The target is a phospholipase A2-like protein from Actinomycetes.

Target sequence: MVASLALLVGAGVGQAAINAPAVTDDYLFSKSLAQFASIRTQRPYSTQLDWSSDGCSWSPDNPFGFKFLPACHRHDFGYRNYKRQGRFNETTRLRIDNNFKSDMYHQCAGNWSCNRTADAYYQAVRQFGAS

Starting minibinder: NEKKIKKLKKKIKKLIDEIIKILDEIEEILKKMPNPPKGYIIQVFILKIIMEMFKEDFEPNDENELKDLLQFLKNKKKILKKLKKALQ

All structures and binding outcomes here are predictions, with no experimental measurements behind them.

Trial 1 applies I46→V/I50→P to the starting design, and the result is far less likely to bind, by the model. Both isoleucines sit in binder helix 2, with I46 against target W58, P60 and A124, and I50 against target T117 and A120. The edited binder cannot be placed reliably, so there are no new contacts to compare. Proline probably disrupts the helix, though the shorter valine may also contribute. The starting design remains the template for further edits.

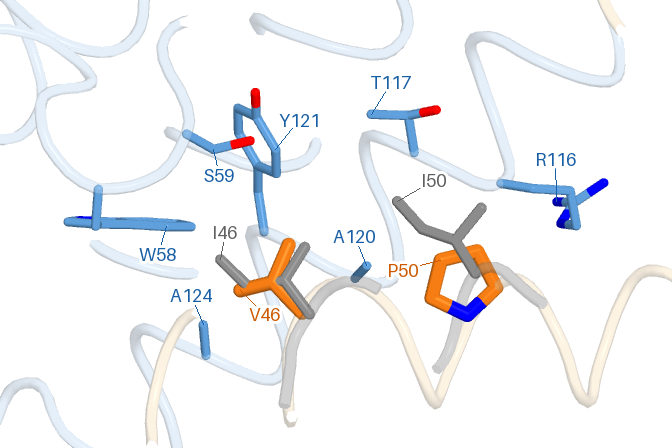
I46→V/I50→P near target W58, T117, A120 and A124, with old side chains gray, new ones orange and target residues blue. The close-ups each come from a single predicted structure, whose polar contacts are dashed; a bond that most other predictions lack is treated as absent in the text.

Trial 2, Q43→K/F58→G, is predicted to stabilize the complex. In helix 2, Q43 rests against target S59 and P60; lysine keeps the proline contact and hydrogen bonds to the backbone of target S57 and S59. Binder loop position 58 trades side-chain packing on target W112 for a backbone hydrogen bond to it, and binder E65 gains a bond to that tryptophan's backbone. These bonds may outweigh some packing lost along helix 2, but neither edit can be credited alone. Both enter the template.

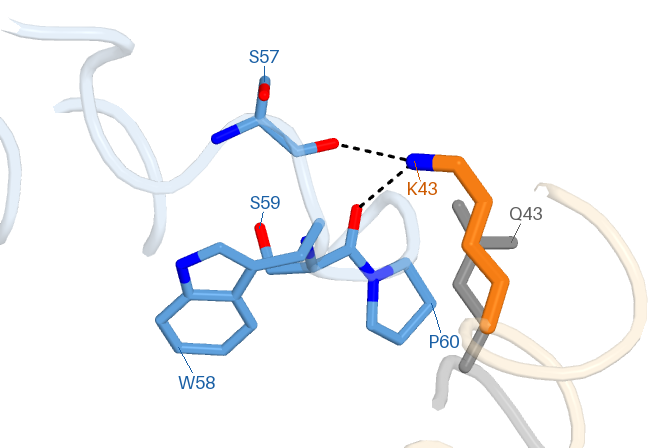
Q43→K beside target S57, W58, S59 and P60.

With I49→T/I50→Q, trial 3 is expected to be a much stronger binder. Threonine preserves the contacts of I49 with target A120 and Q123, while its helix 2 neighbor switches from touching target A120 to hydrogen bonding with T117. Binder I42 and F45 also gain packing against the target helix. Giving the T117 hydroxyl a polar partner is a plausible explanation, although the edits are not tested separately. Both are carried forward.

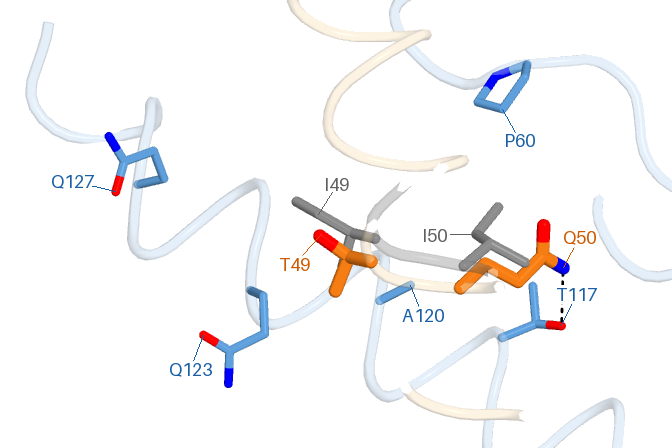
I49→T/I50→Q with target T117, A120 and Q123.

Trial 4 puts E65→A/L69→I into helix 3 and is predicted to destabilize the complex. Alanine cannot make the hydrogen bond from E65 to the backbone of target W112. Isoleucine settles against that tryptophan, which L69 only grazes, and a like-charge approach between binder E56 and target D119 disappears. Apparently neither makes up for the missing bond, and the template is unchanged.

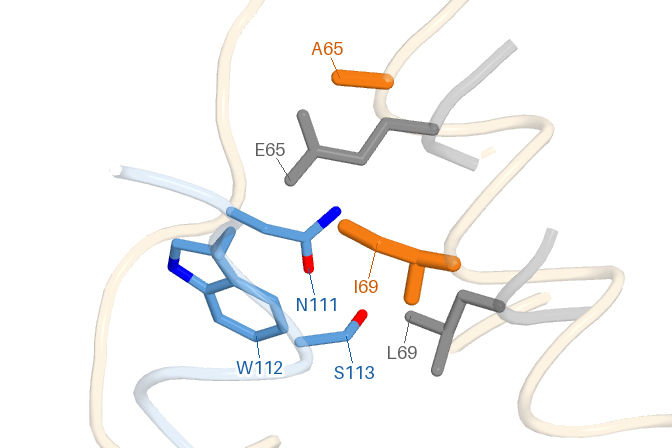
E65→A/L69→I next to target N111, W112 and S113.

In trial 5, E59→D/L69→F gives what is expected to be a much weaker binder. Loop residue E59 lies against target W112, and aspartate, one carbon shorter, hardly reaches it. Phenylalanine at binder position 69 adds contact with the same tryptophan. The cost could come from the loosened loop contact, from accommodating a bulky ring, or both. Neither edit is kept.

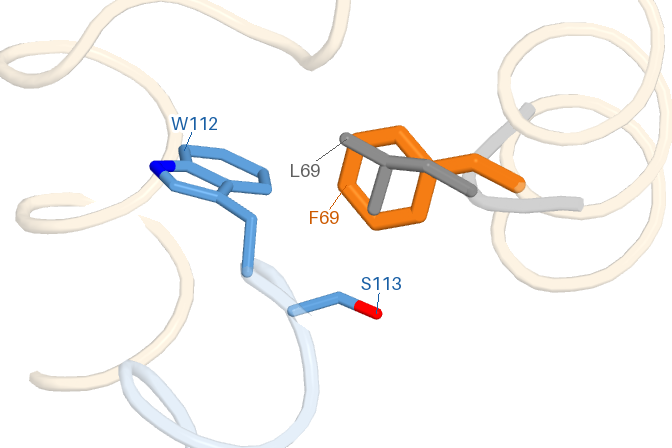
L69→F alongside target W112 and S113.

Trial 6, F72→Y/I79→E, is more likely to bind, by the model. Both positions are in helix 3. Tyrosine covers target N62 and P63 just as phenylalanine does, and position 79 has no lasting target contact before or after. The contacts therefore do not explain the gain. The pair joins the template.

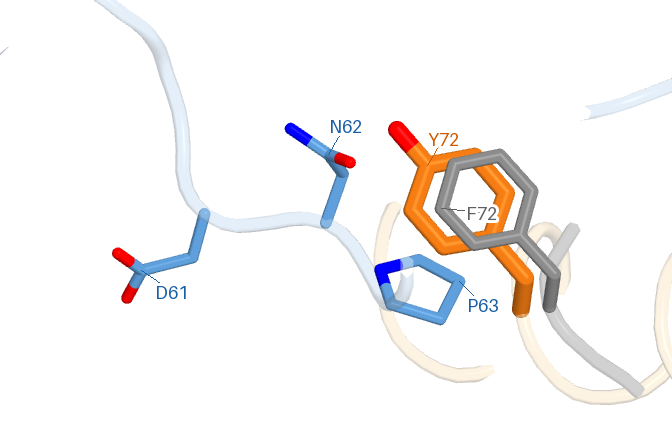
F72→Y by target D61, N62 and P63.

G58→P/K76→I, in trial 7, is expected to make a weaker binder. Proline retains the loop's backbone hydrogen bond to target W112. In helix 3, however, isoleucine has no amine to replace the bond from K76 to the backbone of target D61. That loss is a likely cause, though a stiffer loop could matter too. The template stays as it is.

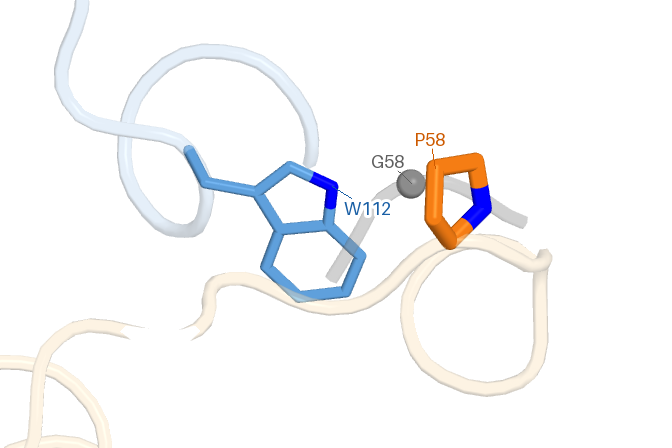
G58→P with target W112.

Trial 8 introduces K43→R/Q50→Y, which is predicted to destabilize the complex severely. Arginine gives up the lysine's contact with target P60. Tyrosine still hydrogen bonds to target T117 and also reaches P63 and A120, but binder F45 loses target Q123 and A124, and binder I46 loses target S59. The larger ring may shift helix 2 out of position, at a cost that new bonds from binder Y72 and K76 to target D61 do not repay. Both edits are dropped.

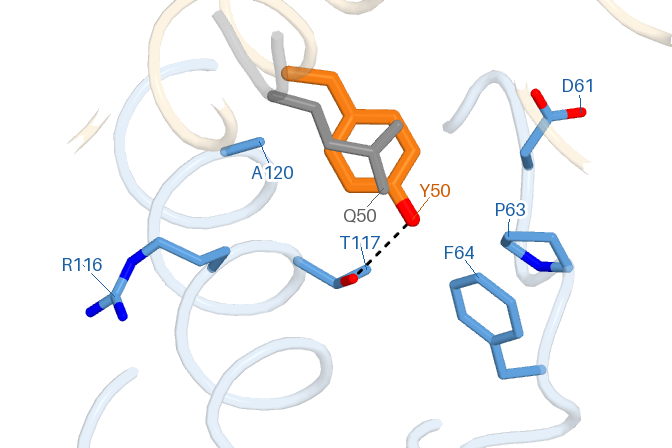
Q50→Y among target P63, T117 and A120.

After F45→M/L47→Y in trial 9, the design is far less likely to bind, by the model. In helix 2, the F45 ring spans target Q123, A124, Q127 and F128, whereas methionine touches only A124. Position 47 meets target P60 as either leucine or tyrosine. Losing the broad aromatic face looks like the main problem, although the tyrosine's bulk cannot be ruled out. The template is retained.

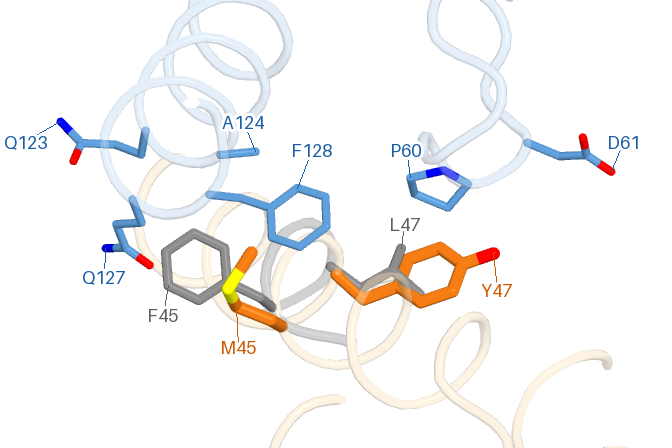
F45→M/L47→Y with target P60, Q123, A124, Q127 and F128.

Trial 10, P60→A/L69→R, is expected to be a far weaker binder. The binder's own P60, in the loop, leans on target W112, and alanine keeps little of that contact. Arginine lies along W112 and hydrogen bonds to target S113, yet binder E65 loses its bond to the target backbone. The new contacts seem a poor exchange for the existing arrangement around the tryptophan, and the edits are discarded.

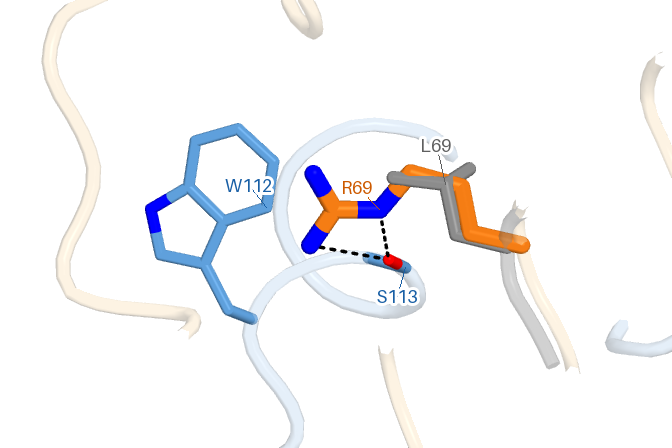
L69→R near target W112 and S113.

For trial 11, L47→I/E56→Q leaves the predicted stability of the complex about the same. Either isomer at binder position 47 contacts target P60. Loop residue E56 only brushes target W112, and glutamine stays similarly peripheral, skimming W112 and R116. Such small changes fit the flat result, and the template does not take them up.

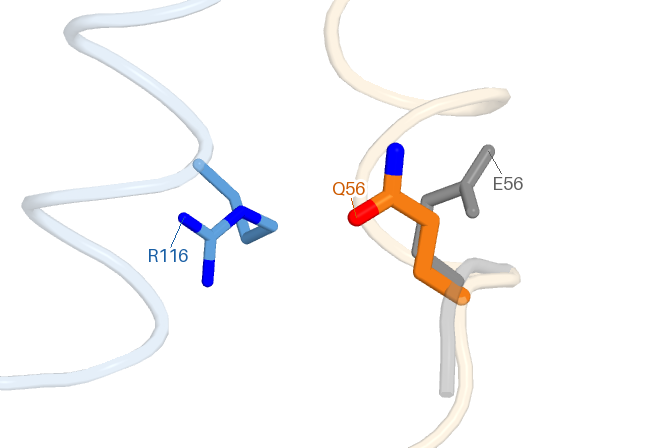
E56→Q beside target R116.

Trial 12 makes I42→A/F54→M in helix 2 and is predicted to destabilize the complex. I42 nestles against target W58 and F128, which alanine can scarcely reach. Methionine keeps the same target partners as F54, namely W112, S113 and R116. The visible loss is thus at position 42, though a flexible chain may also fill the phenylalanine's space less well. Neither edit goes forward.

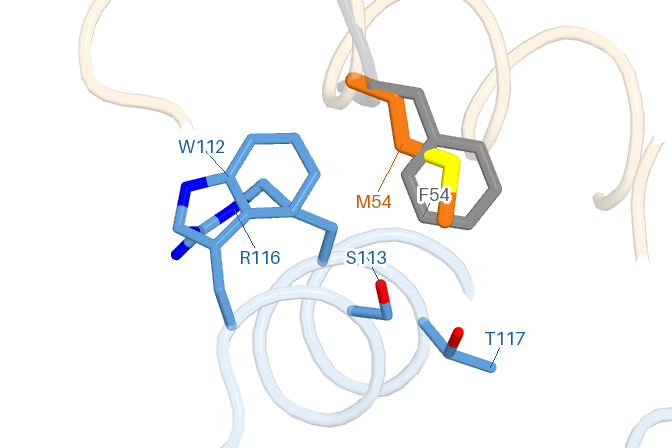
F54→M facing target W112, S113 and R116.

With F54→L/Y72→K, trial 13 is less likely to bind, by the model. Leucine maintains contact with target W112, S113 and R116 and adds F64. Lysine leaves the tyrosine's place on target N62 and P63 and hydrogen bonds to the backbone of F64 instead. Flat rings may suit one or both sites better, even though the replacements find new partners. The template keeps both aromatics.

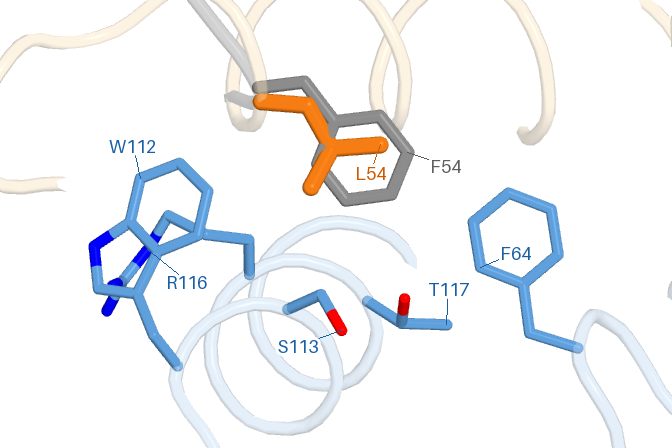
F54→L amid target F64, W112, S113 and R116.

Q50→E/E59→V, in trial 14, is expected to yield a weaker binder. Glutamate still hydrogen bonds to target T117, and valine still contacts target W112, but the bond from binder E65 to the W112 backbone disappears. That indirect loss may be responsible, as may the cost of taking a charged group out of water at position 50. The pair is set aside.

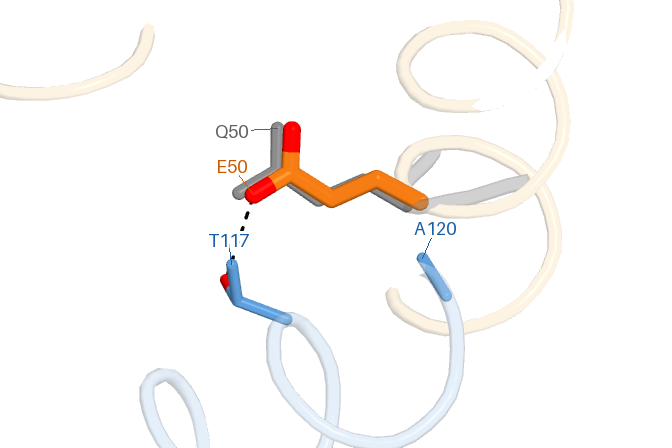
Q50→E next to target T117 and A120.

In trial 15, G58→F/E65→R is predicted to destabilize the complex. Restoring phenylalanine swaps the glycine's backbone hydrogen bond to target W112 for packing, and arginine fails to replace the bond made by E65. Farther along helix 3, Y72 loses target N62 and K76 loses its bond to target D61. Binder D57 picks up a backbone bond to W112 and a salt bridge with target R116, seemingly too little to compensate. The template stands.

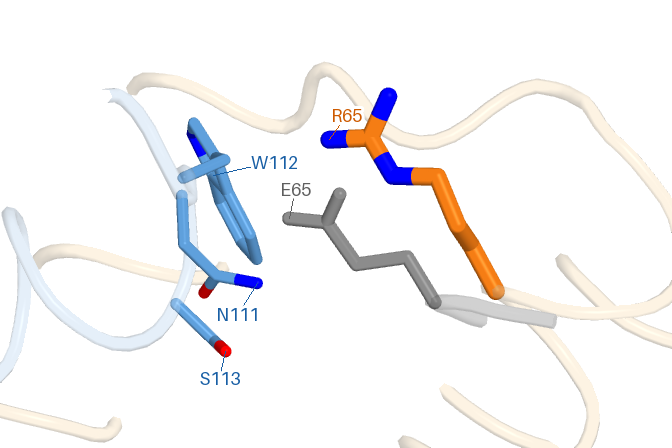
E65→R by target N111, W112 and S113.

Trial 16, E56→D/E59→L, is about as likely to bind as the template, by the model. In the loop, aspartate gives up an already marginal contact with target W112, while leucine lies against the tryptophan as E59 does. This suggests that position 59 contributes through its carbon chain more than its charge. A new salt bridge between binder D57 and target R116 brings no clear net gain, and the edits are not adopted.

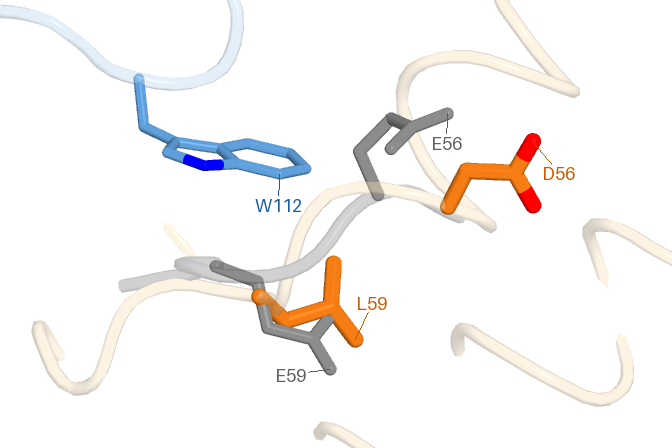
E56→D/E59→L with target W112.

The best design overall is the template from trial 6, carrying Q43→K/I49→T/I50→Q/F58→G/F72→Y/I79→E. It is expected to be a much stronger binder than the starting design, and its interface is modelled with confidence.

Final sequence: NEKKIKKLKKKIKKLIDEIIKILDEIEEILKKMPNPPKGYIIKVFILKTQMEMFKEDGEPNDENELKDLLQYLKNKKKELKKLKKALQ

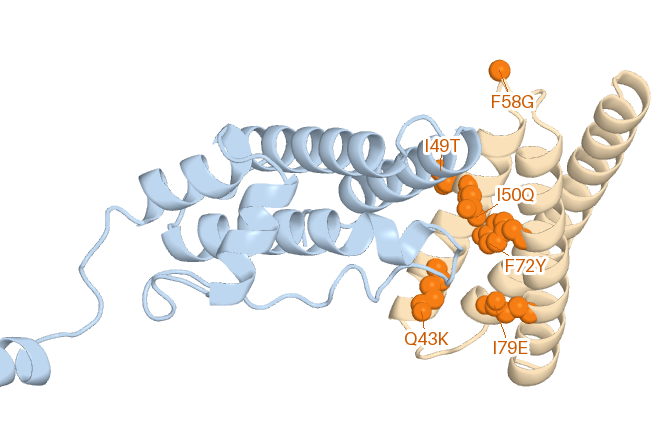
The whole final complex, with the target pale blue, the binder pale orange and side chains that differ from the start as orange spheres.

Against this target, the predictions favor an unbroken, largely hydrophobic contact face on binder helix 2. That means branched side chains at 42 and 46 against target W58, phenylalanine at 45 across target Q123, A124, Q127 and F128, leucine or isoleucine at 47 on target P60, and phenylalanine at 54 beside target W112 and R116. In the middle of that face they favor a polar pair, threonine at 49 and a neutral glutamine at 50 that bonds to target T117.

Around target W112, the preferred binder has glycine at 58, enough carbon chain for packing at 59, proline at 60 and a hydrogen-bonding glutamate at 65. An aromatic at 72 and lysine at 76 hold the target loop from D61 to P63, with lysine at 43 nearby on target P60.

Since every edit comes paired with another, these single-position preferences are inferences. With that caution, the predictions argue against proline, a bulky ring or an acid at 50, against trimming the side chains at 42 and 45, and against replacing L69 to add contact with the tryptophan. They also favor protecting the hydrogen bonds from binder E65 and K76 to the target backbone, as every trial that loses either is predicted to bind less well.